# Reading the interface between a minibinder and UPF0122 protein DG942_07275

The binder covers a long, helical surface of UPF0122 protein DG942_07275, from Bacillota. Aliphatic, aromatic and methionine side chains make up much of this surface, with glutamates and arginines among them. The binder has 65 residues and lays two helices against it.

The target sequence is: MAKDMKISFLLDFYGGMLTKKQREVIELYYNDDLSLSEIAENVGITRQGVRDAIKRAEAQLTEMEDRVGFAKRSVQLSNALKEICREADNIKKCNSHCSSVDEIEQSADRIISMAESLNHS

The starting binder is: SKLEEIKNMKEEAEIIREIFEELAKYGGKHAKIGLKHKQTLIELLDEMRIAQEKFEKIMEELRGQ

The predicted pose of the binder on its target:
């Protein structure tokens, strides 16, 4: 699970559990795509110290997700919202092909708009 | 707060469900499928609230309560 879930994604939910130094290092590695050597120069520690900080932070984020499961449920929510949009879009297509009732079109558009807003929150 | 955000999302999800229920009254196949899709938004958001509460409790314990 941890290897299949992007660490940068877990940081969105659990980054507050990391120390400032741990967060700085892991964000440089995963979000900025810096090498261990570049990070070491940036933060003023050894390359091995950077590696150890990343491994510890990865373990902490992964262990928290194993206990709590918030990120997993966030993915499930996003998928459910996408399915809702697909069904609403199909309603629009059926409506335009048959009766073209404005209220049906507007209701489906409202569903899509609300679902997209929830998915980008 | 994150819990307040989840509460607001549940309110919006309930509106979406209600709109699908109204559309389904007019025989729409896709409205019924929208209602029958796997986990409801409301159930998922409630699970996320529980997960967030658990996370906050764990963090309080780690900070020495």
């Amino acid at each position: 699970m941890a290897k299949d879930m992007k660490i940068s994604f877990l940081l969105d939910f659990y980054g507050g559990m990391l120390t400032k130094k741990q967060r700085e290092v892991i964000e440089l590695y995963y979000n900025d795509d810096l090498s261990l050597s570049e990070i070491a120069e940036n933060v003023g520690i050894t390359r091995q110290g950077v590696r150890d900080a990343i491994k510890r932070a990865e373990a902490q984020l992964t262990e928290m997700e194993d206990r709590v499961g918030f990120a997993k449920r966030s993915v499930q929510l996003s998928n459910a919202l996408k399915e809702i949009c697909r069904e609403a879009d199909n309603i629009k297509k059926c409506n335009s092909h048959c009766s073209s009732v404005d209220e049906i079109e507007q209701s489906a558009d409202r569903i899509i708009s609300m679902a997209e807003s929830l998915n980008h929150s | 707060s994150k819990l307040e955000e989840i509460k607001n999302m549940k309110e919006e999800a309930e509106i979406i469900r209600e709109i699908f229920e109204e559309l389904a009254k007019y025989g729409g196949k896709h409205a019924k499928i929208g209602l029958k899709h796997k986990q409801t938004l409301i159930e998922l958001l409630d699970e996320m609230r529980i997960a967030q509460e658990k996370f906050e409790k764990i963090m309080e314990e780690l900070r020495g309560q």

None of these binders has been made or assayed, so every structure and binding effect is a prediction. Each mutant is built from the working design, meaning the best one so far, and is compared with it. All mutations are in the binder.

## The patches around target I91 and I111

What does H30E, near the beginning of the binder's second helix, do to the design? Predicted affinity is far lower. The binder's H30 forms a hydrogen bond with target E87 and rests against target N90 and I91. With glutamate there, the model cannot place the binder reliably, so there are no new contacts to read. A likely cause is that a negative side chain beside E87 brings repulsion where there was a hydrogen bond.

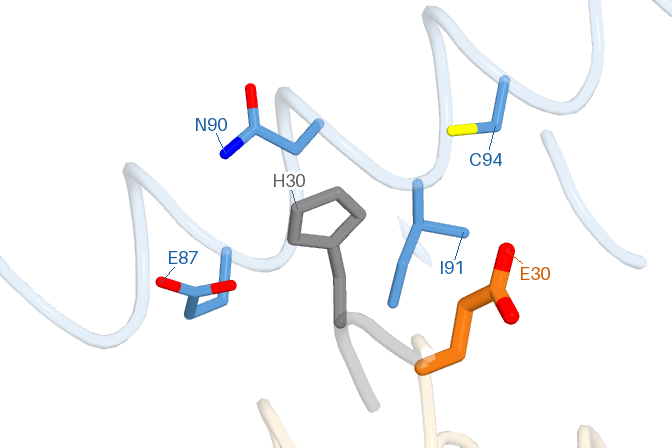
H30E is overlaid on the earlier pose, with the old side chain in gray, the new one in orange, and target E87, N90, I91 and C94 in blue. These views use one predicted model apiece and draw its polar contacts as dashes; the text follows the consensus of the predictions, so the two can differ.

How does an uncharged replacement, H30L, compare with the starting design? It too is predicted to bind much more weakly. Leucine could in principle suit target I91, but its side chain cannot hydrogen-bond to target E87, and no dependable complex emerges. Charge repulsion cannot explain both mutants, which suggests that the hydrogen bond or the flat shape of histidine matters.

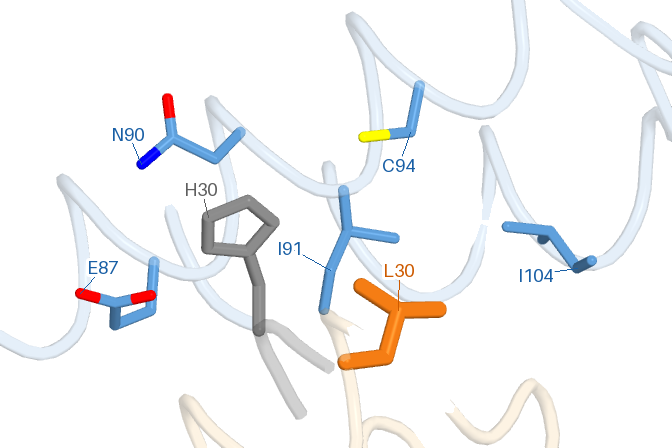
H30L is overlaid on the earlier pose beside target E87, N90, I91, C94 and I104.

What about I16R, in the middle of the first helix? The calculation strongly disfavors it. The binder's I16 lies against target I111 and M114, both nonpolar, while the arginine mutant has no well-defined bound position. A long, charged side chain probably fits poorly here, since it would have to give up surrounding water to enter the patch.

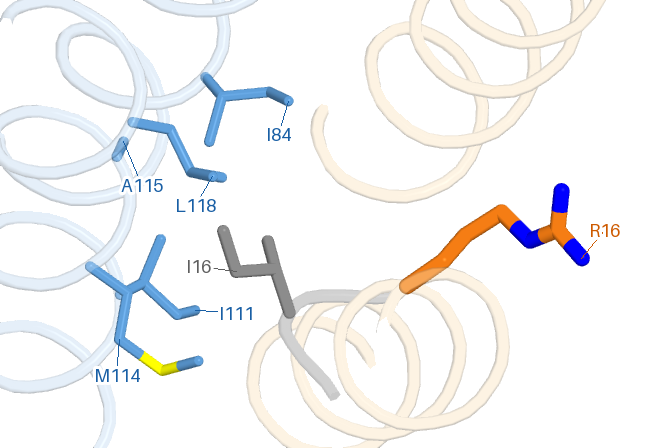
I16R is superposed on the earlier pose among target I84, I111, M114, A115 and L118.

How do H30F and M59Q, at opposite ends of the second helix, fare together? By the model, this mutant is much less likely to bind. Phenylalanine keeps a ring at position 30 but cannot form the hydrogen bond to target E87, and glutamine puts a polar amide where the binder's M59 meets target M17. The resulting complex is too uncertain to interpret. The outcome agrees with the other H30 replacements, though the share due to each mutation is unknown.

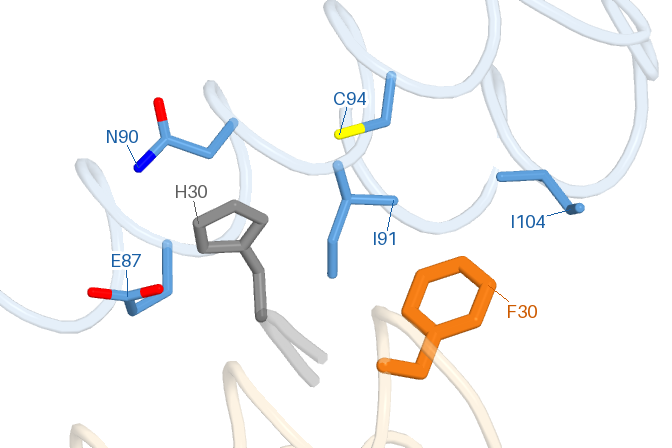
H30F is overlaid on the earlier pose near target E87, N90, I91, C94 and I104.

## The surface around target V68 and F70

What follows from F55I, which trades one hydrophobic residue for another late in the second helix? The mutant is a poorer predicted binder. The ring of F55 touches target Y14, M64 and V68. Isoleucine keeps Y14 and V68, leaves M64, and reaches target M17 and F70. Nearby, the binder's A51 and K54 lose contact with V68, and K54 loses its hydrogen bond to the backbone of target R67. The smaller, branched side chain seems to change how this end of the helix sits.

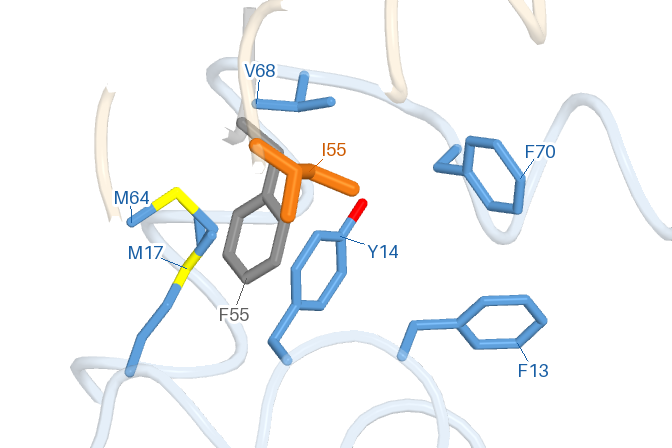
F55I is shown with target F13, Y14, M17, M64, V68 and F70.

And I6M, another hydrophobic exchange, early in the first helix? Predicted affinity falls sharply. The binder's I6 leans on target F70, whereas the methionine mutant yields no trustworthy arrangement of the two chains. Compact isoleucine may fit the ring better than flexible methionine, but that contact hardly explains so large an effect.

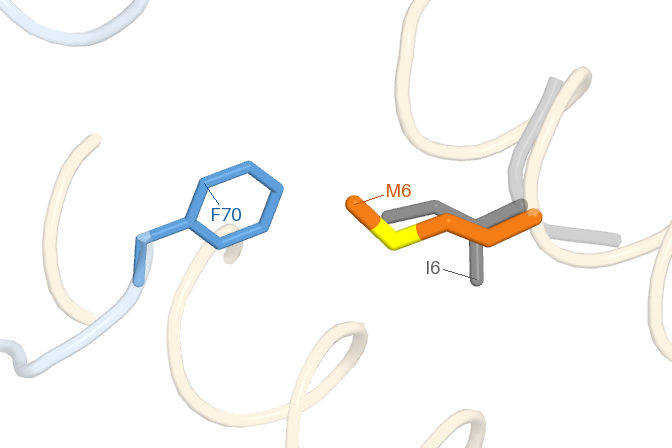
I6M is shown next to target F70.

What happens when the first helix takes both E12D and I16E? The pair is predicted to bind far more weakly. In the working design, E12 lies along target M114 and L118, and I16 meets target I111 and M114; where the mutant would sit is unclear. Aspartate shortens the reach of position 12, and glutamate brings a charge to position 16. Taken with I16R, this suggests that neither charge suits that nonpolar patch, although E12D may contribute.

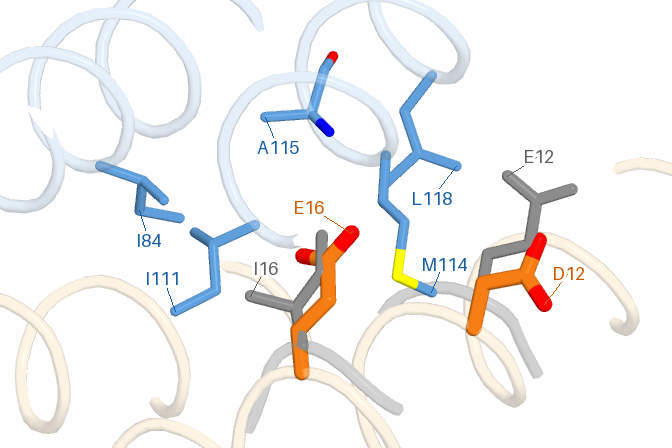
I16E and E12D appear with target I84, I111, M114, A115 and L118.

Where do A51T and K54A, about a turn apart on the second helix, leave the design? They make it a much poorer predicted binder. The binder's A51 tucks against target V68 and F70, while K54 touches V68 and hydrogen-bonds to the backbone of target R67. The model settles on no reliable complex for the mutant. Threonine may crowd a space that suits alanine, and A54 cannot make lysine's hydrogen bond, but the two effects cannot be separated here. The starting sequence remains the working design.

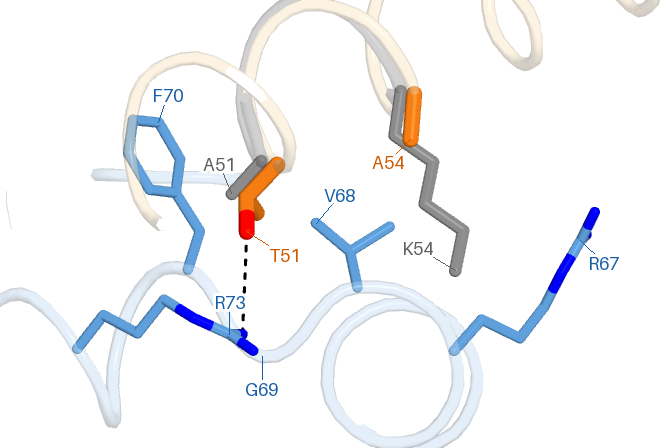
A51T and K54A appear with target R67, V68, G69, F70 and R73.

## Along the binder's second helix

What is the effect of I33K, about a turn beyond the binder's H30? This mutant is predicted to bind more tightly, and it becomes the working design. Both isoleucine and lysine rest against target E87. A positive side chain is a plausible neighbor for a glutamate, but the model shows no salt bridge, so the contacts alone do not account for the gain.

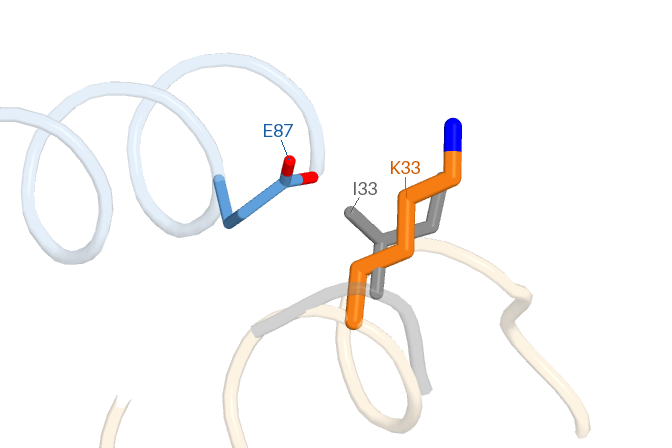
I33K is shown beside target E87.

How does the design respond to two larger side chains, G34Y and A51M? Its predicted affinity drops steeply. The binder's G34 only grazes target I84 and E87, and A51 sits against target V68 and F70. With both enlarged, no bound arrangement is convincing. Small residues often let helices approach closely, so either replacement could hold the chains apart. Both mutants that enlarge A51 fare badly, but each carries a second mutation.

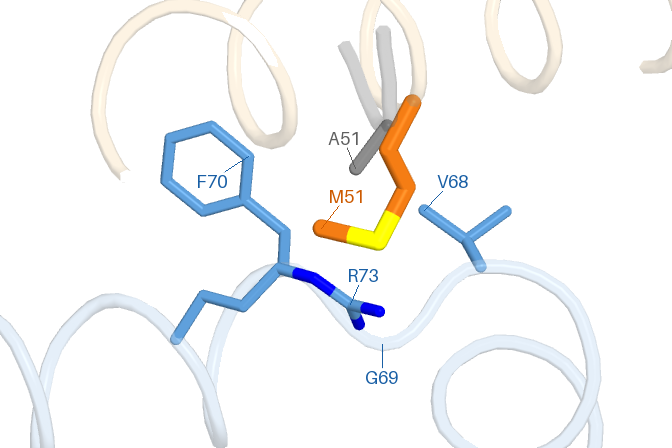
A51M is superposed on the earlier pose with target V68, G69, F70 and R73.

What comes of shortening a side chain with K38A? The calculation strongly favors it, and it joins I33K in the working design. Lysine and alanine alike make only glancing contact with target I84, and the differences appear elsewhere. The binder's I16 gains contact with I84 and regains the contact with target I111 seen in the starting design, while K54 comes away from target V68. Alanine favors helix formation, and removing a long, charged side chain may let the nonpolar surfaces settle together.

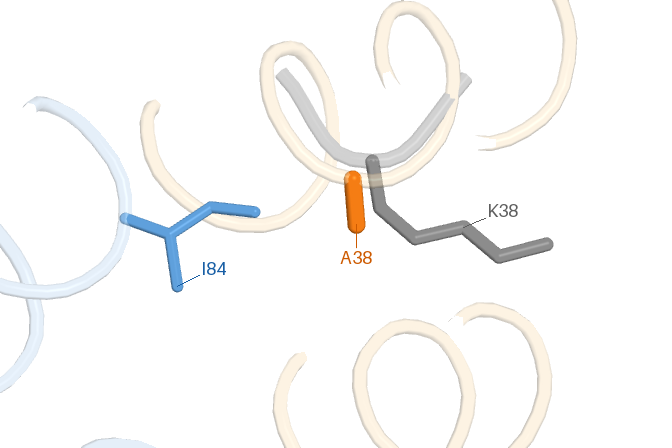
K38A is shown near target I84.

What if two more side chains are shortened, by L41A and K54S? Predicted affinity is higher, and both mutations are carried forward. L41 lies against target L77, L81 and I84, whereas A41 merely brushes target L77, A80 and I84. S54 gives up the hydrogen bond to the backbone of target R67 and scarcely reaches target V68. Meanwhile, the binder's L44 picks up target R73, and F55 loses V68.

These changes are mostly losses and do not readily explain the improvement. A smaller residue at 41 may let the helix seat differently, but neither mutation can be credited alone.

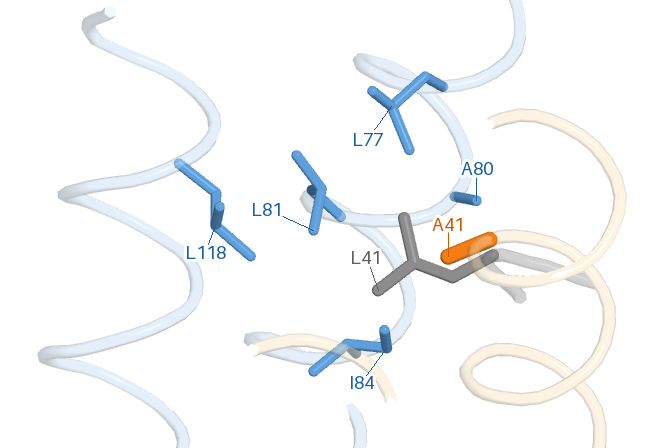
L41A is shown among target L77, A80, L81, I84 and L118.

## The target's last helix and the ends of the interface

What does a large aromatic ring in the first helix, E12W, bring? Predicted binding is about the same, and the working design keeps E12. Glutamate already lies along target M114 and L118; tryptophan touches both and adds target S117. The position may be exposed enough to accept either residue, and an added contact need not raise predicted affinity.

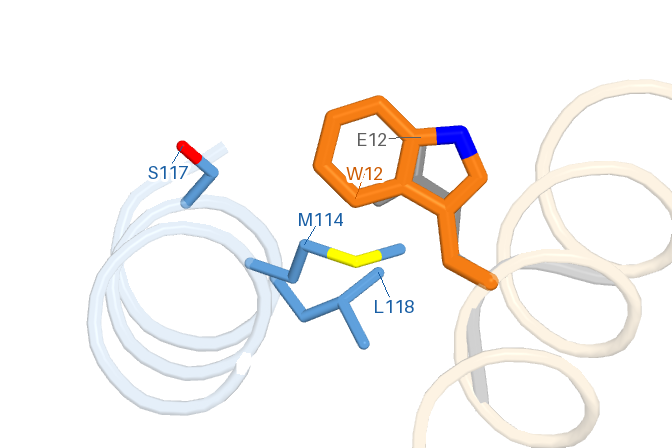
E12W appears with target M114, S117 and L118.

How does F55D, near the far end of the second helix, turn out? The model makes it less likely to bind. In the working design, F55 nestles against target Y14, M17 and M64, while aspartate makes only marginal contact with target M64 and V68. A short, charged side chain is a poor match for this nonpolar cluster. Since isoleucine also falls short, the size and shape of the ring probably matter along with its hydrophobicity.

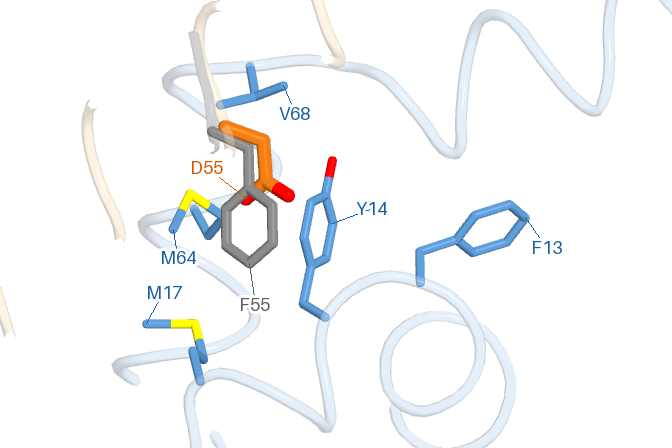
F55D is shown with target F13, Y14, M17, M64 and V68.

What happens when K33I restores the starting residue at that position? Predicted affinity is essentially unchanged, so K33 stays. Either side chain rests against target E87, as before. The earlier advantage of lysine does not reappear with A38, A41 and S54 present, so it may depend on the rest of the sequence or be less robust than it first looks.

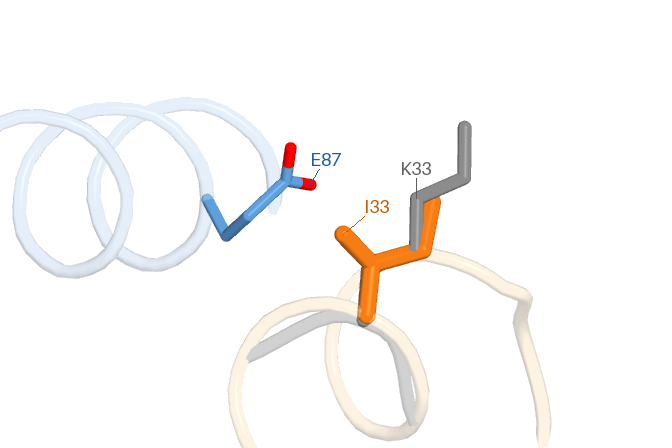
K33I is shown beside target E87.

What does M9I, in the first helix, do? The mutant is predicted to bind more weakly, and M9 is retained. Methionine reaches target L118, whereas isoleucine meets target I111, M114 and A115 instead. Far away, the binder's I58 loses contact with target R67. This suggests that the branched side chain shifts the binder's placement, at a cost that its new contacts do not repay.

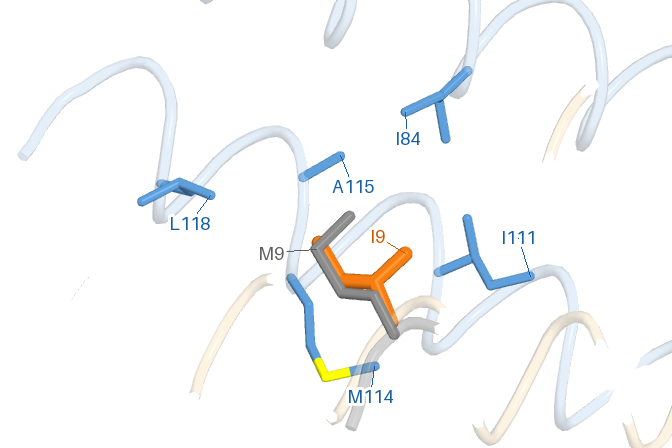
M9I is shown with the old binder overlaid on the new pose, near target I84, I111, M114, A115 and L118.

## The interface as a whole

The best design of the series carries I33K, K38A, L41A and K54S. It is predicted to bind far more tightly than the starting binder, and its interface is modelled with confidence.

Its sequence is: SKLEEIKNMKEEAEIIREIFEELAKYGGKHAKKGLKHAQTAIELLDEMRIAQESFEKIMEELRGQ

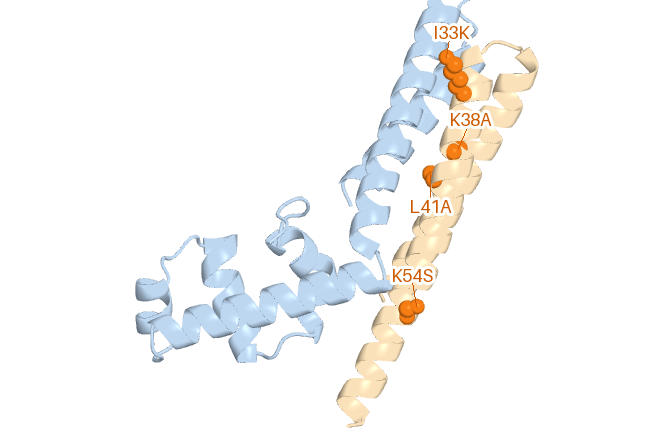
The whole final complex has the target in pale blue and the binder in pale orange, with side chains that differ from the start as orange spheres.

The predictions favor a binder that presents a long nonpolar face to this target. On the first helix, I16 meets target I84, I111, M114 and A115, and both mutants that put a charge there are strongly disfavored. Shape counts too: isoleucine is preferred to methionine at position 6, against target F70, while the reverse holds at position 9, against target L118. The binder's I19, F20, L23, L44, L45 and M48 extend this face, and E47 forms a salt bridge with target R73, though no mutant probes these residues.

On the second helix, the calculation favors histidine at 30, hydrogen-bonded to target E87, and phenylalanine at 55, against target Y14, M17 and M64. Between them it prefers alanine to lysine at 38, and it favors the small residues A41 and S54 as a pair. Positions 12 and 33 tolerate the alternatives tried. The predictions argue against charge at 16, replacing H30 and removing the ring at 55. Less certainly, because the evidence comes from paired mutations, they also argue against adding bulk at G34 or A51.